Mutating a nanobody against an archaeal sulfur carrier protein

The target was the molybdopterin synthase sulfur carrier subunit from Archaea: MMVIKVKIFSTLAEKVGIREMDIEYKPKMTVRDIAKILASKYPKILELLDTEEILTAVNHRYTSPDTEVKDGDEVAFMPPVSGG

The starting nanobody, numbered sequentially along its chain, was: QVQLQESGGGLVQAGGSLRLSCAVSGSIDGLVAVGWYRQAPGKQREFVASIFSSGSTNYRDSVKGRFTISRDNAKNTVYLQMNSLKPEDTAVYYCNARLQRSDYLEDIAAYWGQGTQVTVSS

Backbone model:
Amino acid sequence: MMVIKVKIFSTLAEKVGIREMDIEYKPKMTVRDIAKILASKYPKILELLDTEEILTAVNHRYTSPDTEVKDGDEVAFMPPVSGG
Amino acid sequence: QVQLQESGGGLVQAGGSLRLSCAVSGSIDGLVAVGWYRQAPGKQREFVASIFSSGSTNYRDSVKGRFTISRDNAKNTVYLQMNSLKPEDTAVYYCNARLQRSDYLEDIAAYWGQGTQVTVSS
Repeated sequence: MMVIKVKIFSTLAEKVGIREMDIEYKPKMTVRDIAKILASKYPKILELLDTEEILTAVNHRYTSPDTEVKDGDEVAFMPPVSGG
Repeated sequence: QVQLQESGGGLVQAGGSLRLSCAVSGSIDGLVAVGWYRQAPGKQREFVASIFSSGSTNYRDSVKGRFTISRDNAKNTVYLQMNSLKPEDTAVYYCNARLQRSDYLEDIAAYWGQGTQVTVSS
């Protein structure tokens, strides 16, 4: 299949300008590499990721941004849960 | 409920080392990450380091190579080894735990400790 499904949630989707997209899977691709692709639409995303102001998940499980993805994975980007 | 107890803070000279501990207790099913944040007077709280249940780690760039986060699963304790300390590292250090309670991504909970003071003198 060679595709990663990317989902962007809540107010972050408004800033990025898209809620969902497919990207080409490449070997050894990480969640952070996907964020670099999204940075063309919203450059601040990388700063927010590095300060953990964005949460990331692979297949509905919260993970670190350095997590390697696999062909067919679903990757989600979300703002943090409020309360802090 | 989840309780976080930080320890290991103190006063140290620049270039010195400290090891912070965060003991995690309570209902920890779904624990996905434990991390450290810090807050200096007049500044916003900032991320320092985190360790995920997978073993993956993440570090603020300014502490990479000086700080090491690790975990002792037998004790449910996360450590932050801080080497080559600088006056700029002076802050209250807070432990943070994140738990995922369900497959709904919005069902993530965050818990905070009360903090431990680290003071690095020049």

Nothing here was measured in the laboratory; all structures and effects on binding are computational predictions.

Mutant 1. F52L changed a residue in the binder's CDR2 whose ring lay against target Y62, T63 and S64. The computed result was much weaker binding, and the starting design remained the current lead. The mutant could not be placed reliably on the target. Leucine is hydrophobic but lacks a broad, flat face, so greasiness alone was probably not enough here.

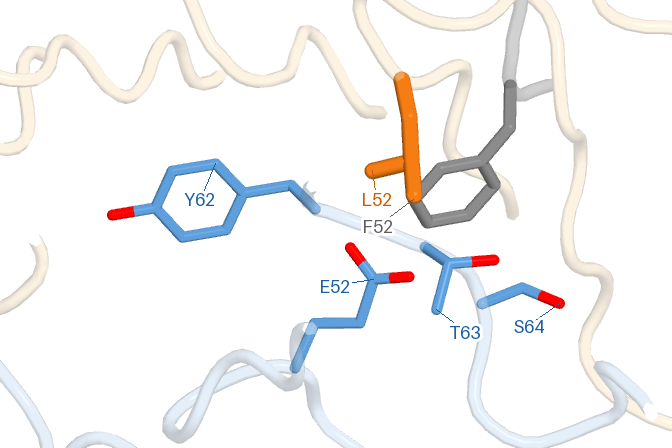
F52L near target E52, Y62, T63 and S64, with the old side chain gray, the new one orange and target residues blue. Here and below, any dashes link polar atoms that lie close in one sampled model; some don't hold up in repeat predictions, and the text doesn't count them.

Mutant 2. F52S replaced the same ring, which covered target Y62 to S64, with a small polar side chain. This seemed to hurt predicted binding badly. Again no dependable complex emerged. Serine would leave most of the ring's space empty, and its hydroxyl apparently offered little in return.

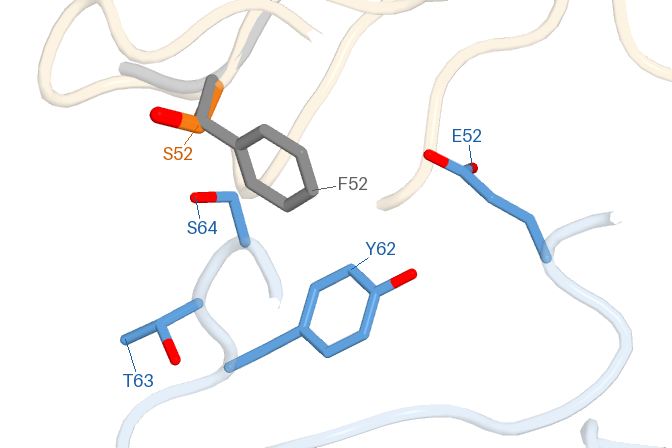
F52S laid onto the earlier design's pose, near target E52, Y62, T63 and S64.

Mutant 3. F52S+D103S paired that substitution with one in CDR3, where binder D103 only grazed target H60 and R61. By prediction, this was a far worse binder, and its position on the target was uncertain. Since F52S had a similar effect alone, the mutant said little about D103S except that it provided no rescue.

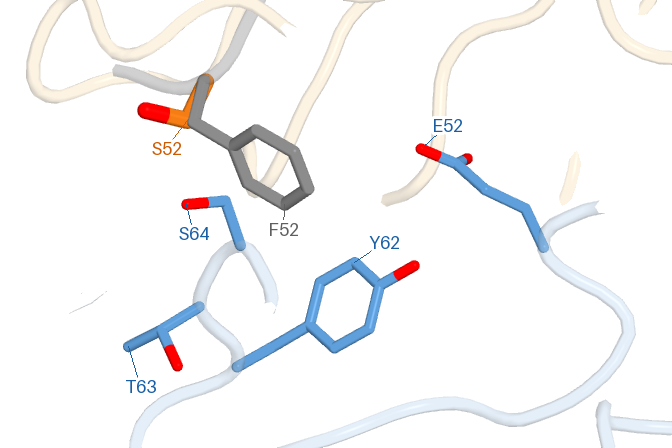
F52S from the double mutant, laid onto the earlier design's pose near target E52, Y62, T63 and S64.

Mutant 4. L105T altered a CDR3 leucine nestled among target F9, A57, H60 and M78. The variant was predicted to bind less avidly than the current lead. Threonine kept only a faint contact with H60. Shorter and more polar than leucine, it probably could neither reach nor bury this largely hydrophobic patch.

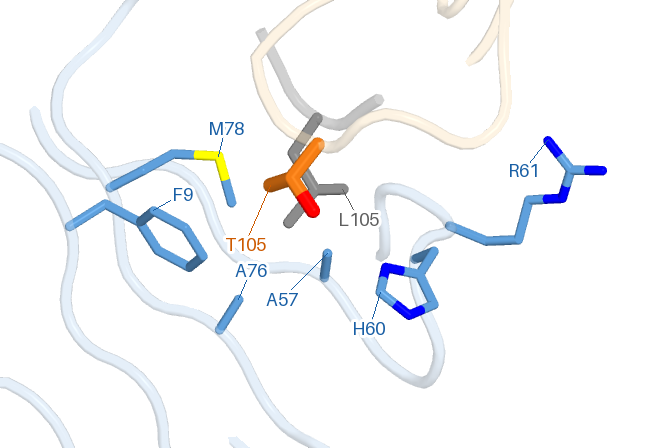
L105T with target F9, A57, H60, R61, A76 and M78.

Mutant 5. Q100L changed a CDR3 glutamine that hydrogen-bonded to the backbone of target H60 and Y62 and rested against R61. Computed binding was about the same, and the mutation was not kept. Leucine merely brushed Y62, and the contacts of binder R98 with target E52 and binder L105 with target F9 were lost. In CDR2, however, F52 reached target L55, and S56 hydrogen-bonded to target T63 and the S64 backbone. These gains may have offset the losses.

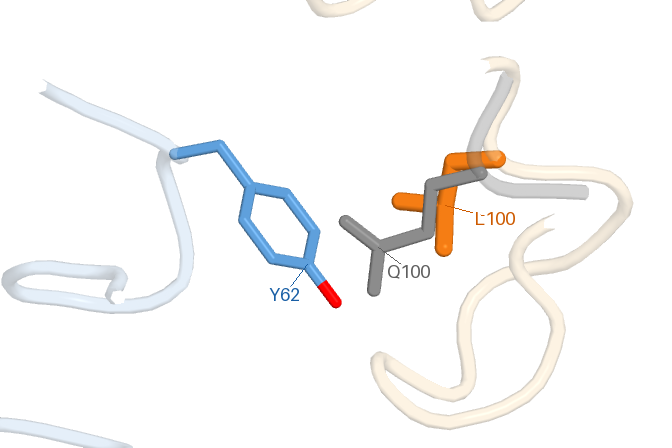
Q100L beside target Y62, with the old binder laid onto the new pose.

Mutant 6. L105W put the largest side chain where leucine met target F9, A57, H60 and M78. In the model this appeared to hurt binding, and no trustworthy pose was found. The indole may have been too bulky for the space. Taken with L105T, this suggested that the patch suited a medium-sized hydrophobic residue.

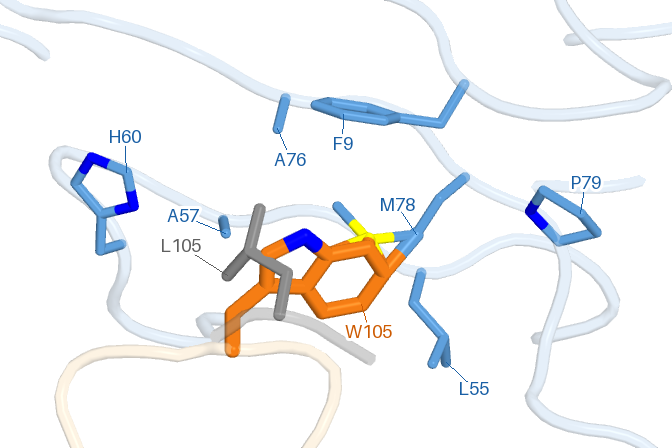
L105W with target F9, L55, A57, H60, A76, M78 and P79.

Mutant 7. S56T added a methyl group to a CDR2 serine that made only slight contact with target S64. The prediction pointed to a worse binder. Threonine sat more fully against S64, and the backbone of binder D103 gained a hydrogen bond to target H60. These contacts did not explain the decline, a reminder that added contact need not be an improvement.

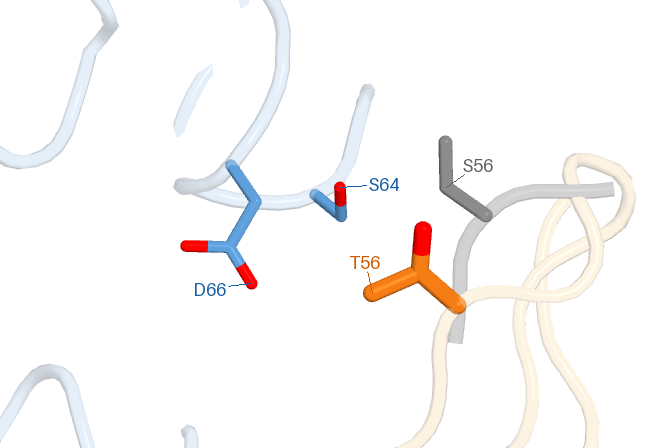
S56T with target S64 and D66.

Mutant 8. F52W+I108F enlarged both the CDR2 ring on target Y62, T63 and S64 and a CDR3 isoleucine that touched target Y62 and V81. The variant was expected to bind more avidly and became the current lead. W52 covered the same target residues as before, while F108 added target L55. Binder V32 lost target Y62, and binder L105 lost target A57. Greater buried surface was a plausible cause, but this mutant alone could not show which mutation helped.

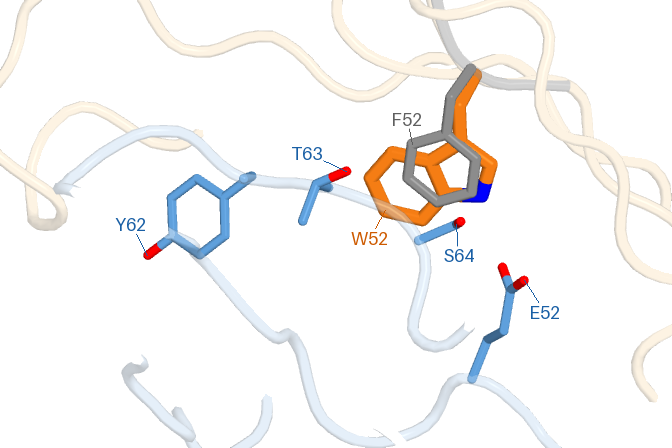
F52W from the double mutant, with target E52, Y62, T63 and S64.

Mutant 9. Q100F placed an aromatic ring where the binder's glutamine hydrogen-bonded to the backbone of target H60 and Y62 and lay against R61 and Y62. Much weaker binding was computed, with no reliable arrangement of the two proteins. Phenylalanine cannot make those side-chain hydrogen bonds. Neither could the tolerated leucine in the starting design, so the ring's bulk or the changed background probably mattered too.

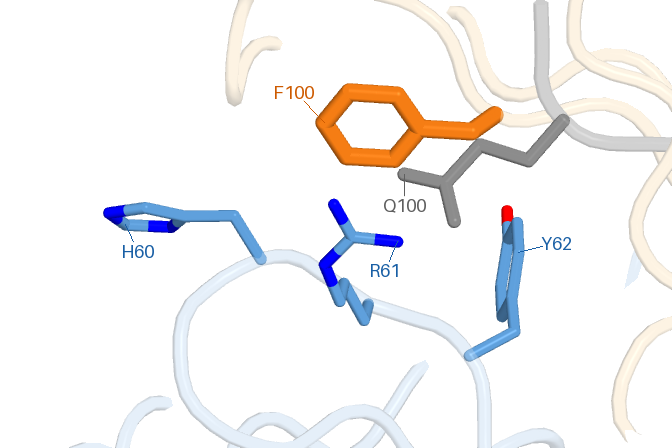
Q100F with target H60, R61 and Y62.

Mutant 10. F108I restored the binder's original isoleucine in place of the ring touching target L55, Y62 and V81. This seemed to help predicted binding, and the mutant, now carrying only F52W, became the current lead. I108 touched just Y62, and binder L105 regained target A57. Binder R98 gave up its salt bridge to target E52 and settled against L55. The reversion isolated tryptophan as the source of the gain in mutant 8; phenylalanine at 108 had been a handicap, perhaps by crowding CDR3.

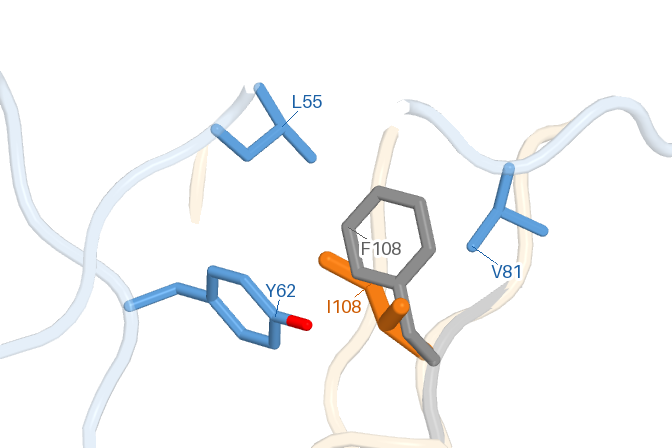
F108I with target L55, Y62 and V81.

Mutant 11. Q100M exchanged the binder glutamine, still bonded to the backbone of target H60 and Y62, for a nonpolar side chain of similar length. The model indicated a far worse binder. Methionine retained only packing against Y62. Binder D103 lost a salt bridge to target R61, S56 a hydrogen bond to target S64, and L105 its contact with target F9. Gains elsewhere, including the return of the binder R98 salt bridge, did not compensate. In this background, the amide probably helped hold CDR3 in place.

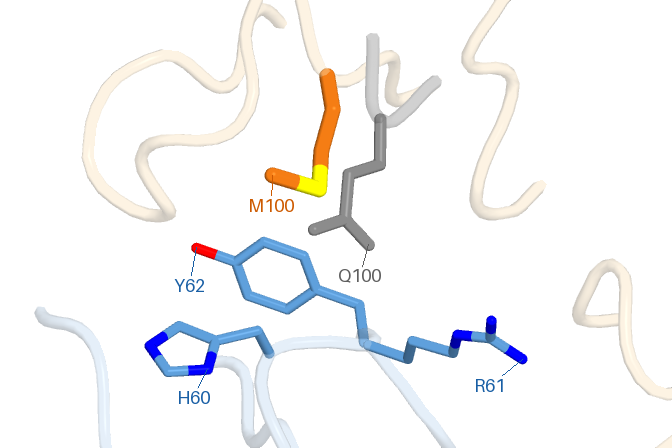
Q100M with target H60, R61 and Y62.

Mutant 12. A33T changed a CDR1 alanine that had no consistent contact with the target. The variant was predicted to bind more avidly, and it became the current lead, carrying A33T+F52W. Threonine itself only skimmed target E52. Around it, binder V32 regained target Y62, W52 reached target P65, and R98 recovered its salt bridge to E52, although R98 left target L55 and L105 left target F9. The benefit was probably indirect, with the larger side chain adjusting how its neighbors sat.

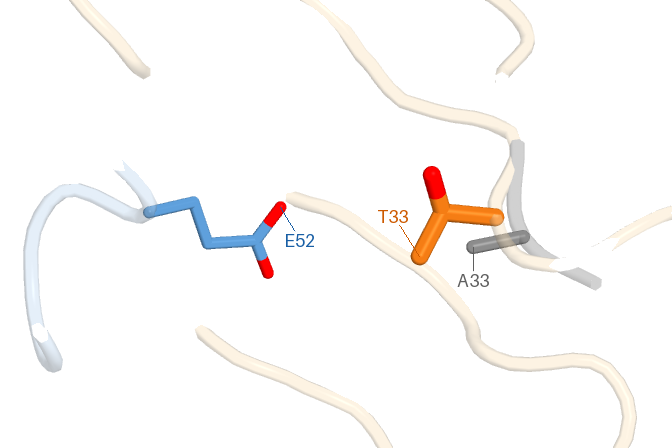
A33T beside target E52.

Mutant 13. W52Q replaced the binder tryptophan, which hydrogen-bonded to target E52 and spread over L55, T63, S64 and P65. The calculation gave much weaker binding and no credible pose. Glutamine can also donate a hydrogen bond, but it cannot supply the indole's flat surface. As with leucine and serine, the missing aromatic ring was the likely problem.

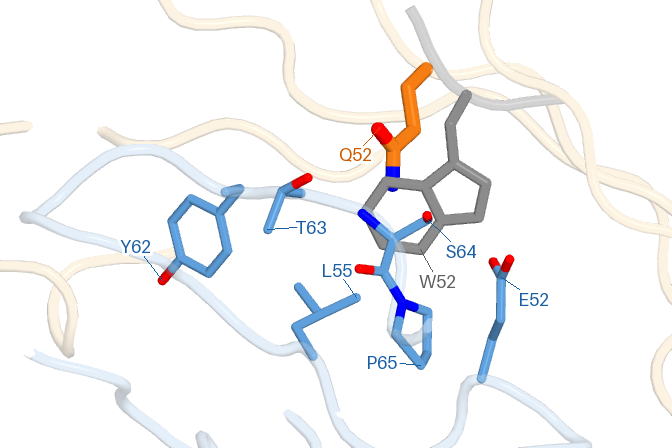
W52Q with target E52, L55, Y62, T63, S64 and P65.

Mutant 14. R98Y+S102W introduced two aromatics into CDR3, where R98 formed a salt bridge with target E52 and S102 lay at the edge of target R61. The pair seemed to hurt predicted binding severely. Y98 leaned on target L55, while W102 still hardly met R61. Binder W52 lost L55, and binder L105 traded target A57 for F9 and A76. The added bulk may have displaced these neighbors, but neither mutation could be blamed individually.

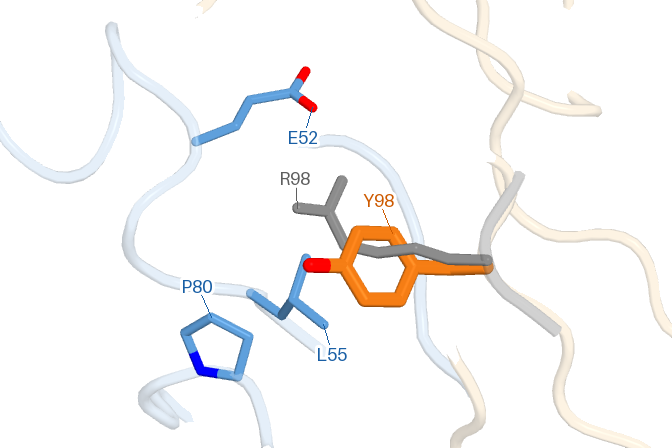
R98Y from the double mutant, with target E52, L55 and P80.

Mutant 15. I108L moved the branch point of the binder side chain resting on target Y62. By prediction this was a neutral change, and it was not carried forward. Leucine kept Y62 and added target V81, while binder R98 picked up target L55. The position appeared to accept either aliphatic isomer, whereas the larger phenylalanine had fared less well.

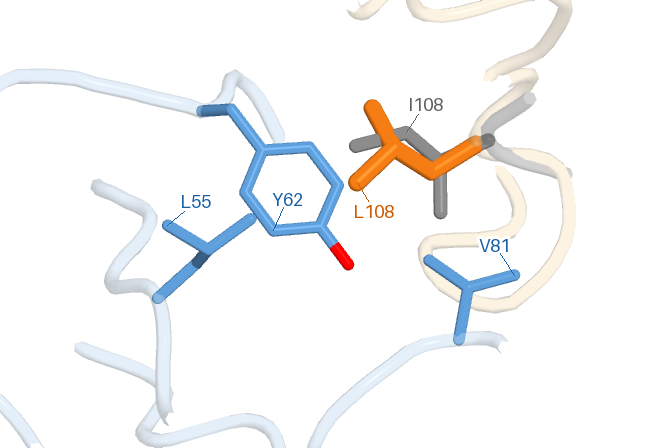
I108L with target L55, Y62 and V81.

Mutant 16. Q100E turned the binder amide that bonded to the backbone of target H60 and Y62 into a carboxylate. The variant was expected to bind far less avidly than the current lead. Glutamate kept only packing on Y62, and binder D103 lost its salt bridge to target R61. Despite its similar shape, charged glutamate cannot donate hydrogen bonds, and it may have been repelled by backbone carbonyls or by D103. The nearby target arginine did not make an acid welcome.

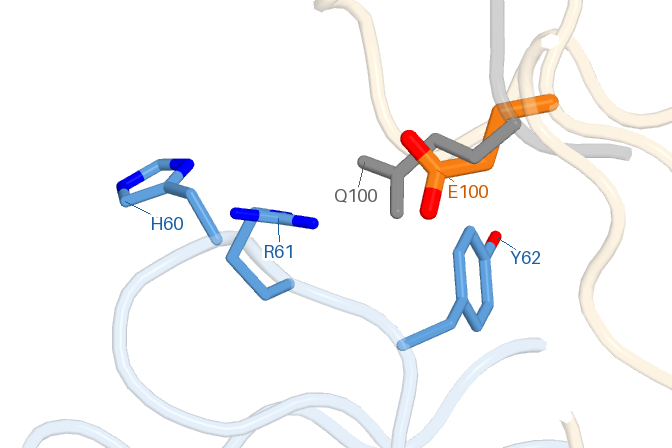
Q100E with target H60, R61 and Y62.

Mutant 17. T57R placed a positive charge in CDR2, where threonine came marginally into contact with target D66. Computed binding was essentially unaltered, so the current lead stood. Arginine formed no lasting contact with D66 or any other target residue, though binder I108 gained target V81. The long side chain probably stayed in solvent.

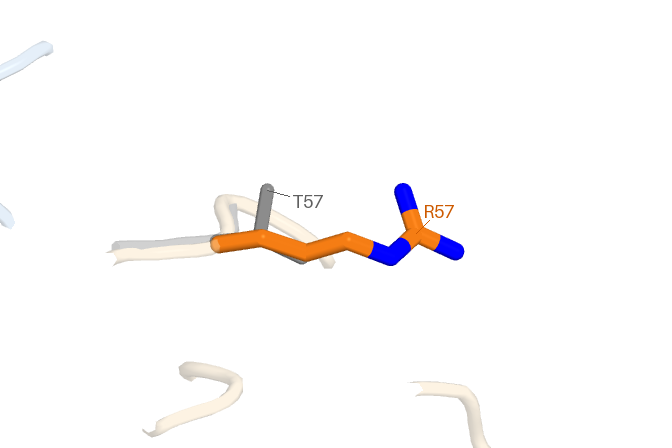
T57R, with no target residue close enough to be drawn.

Mutant 18. V32P+W52F changed the CDR1 valine on target Y62 and returned phenylalanine to the site where tryptophan bonded to target E52 and covered L55 and T63 to P65. The combination appeared very damaging to modelled binding. Proline made no stable contact. F52 lay against target E52, Y62 and T63 to P65, but could not hydrogen-bond. Binder N58 and R98 also lost their bonds to E52, and the L105 backbone lost its bond to Y62, although binder T33 and R98 gained packing on that tyrosine. Giving up tryptophan probably contributed, and proline may have distorted CDR1, but their shares could not be separated.

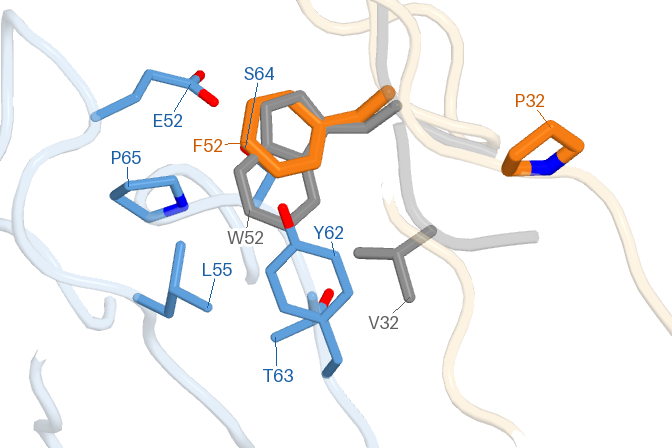
V32P+W52F with target E52, L55, Y62, T63, S64 and P65.

Mutant 19. R98L removed the binder charge that paired with target E52. The prediction suggested a neutral change, and it was not adopted. Leucine rested on target L55, and binder I108 gained target V81. Hydrophobic packing apparently could stand in for the salt bridge, so loss of that bridge alone was unlikely to explain mutant 14.

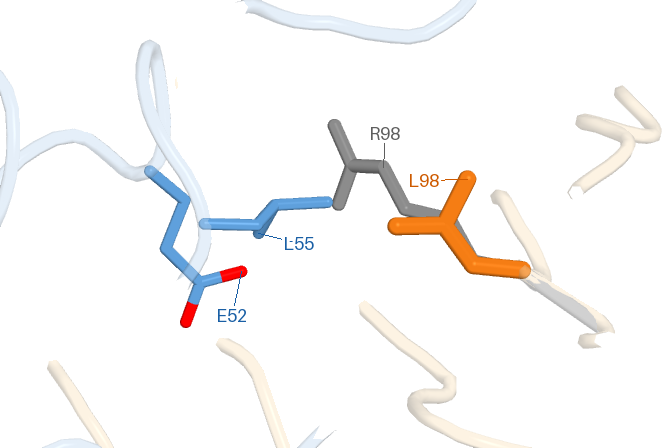
R98L with target E52 and L55.

The best design overall was mutant 12, A33T+F52W. It had a confidently modelled interface and was predicted to bind far better than the starting nanobody.

Its sequence was: QVQLQESGGGLVQAGGSLRLSCAVSGSIDGLVTVGWYRQAPGKQREFVASIWSSGSTNYRDSVKGRFTISRDNAKNTVYLQMNSLKPEDTAVYYCNARLQRSDYLEDIAAYWGQGTQVTVSS

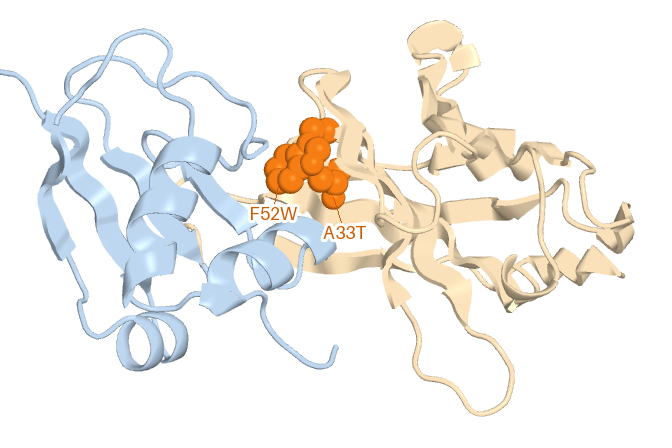
The final complex, with the target pale blue, the binder pale orange and the side chains that differ from the start as orange spheres.

Against this target, the predictions favored a broad aromatic at binder position 52, with tryptophan best. It covered target L55 and T63 to P65 and hydrogen-bonded to target E52, which binder S50 and N58 also bonded and F47 packed against. Threonine was preferred to alanine at binder position 33, probably for its effect on neighbors. In CDR3, the predictions favored glutamine at 100, to engage the backbone of target H60 and Y62, and leucine at 105, to fill the patch around target A57, H60 and M78. Isoleucine or leucine suited position 108, joining binder V32, Q100 and L105 around target Y62.

Charge was less decisive at binder positions 98, which accepted arginine or leucine, and 57, where arginine added nothing. The predictions argued against leucine, serine or glutamine at 52, threonine at 56, threonine or tryptophan at 105, and phenylalanine at 108. They also disfavored phenylalanine, methionine or glutamate at 100, where leucine was tolerated in the one background tested, the starting design. Extra aromatic bulk was rewarded at position 52, while CDR3 fared best with moderately sized side chains and a well-placed amide.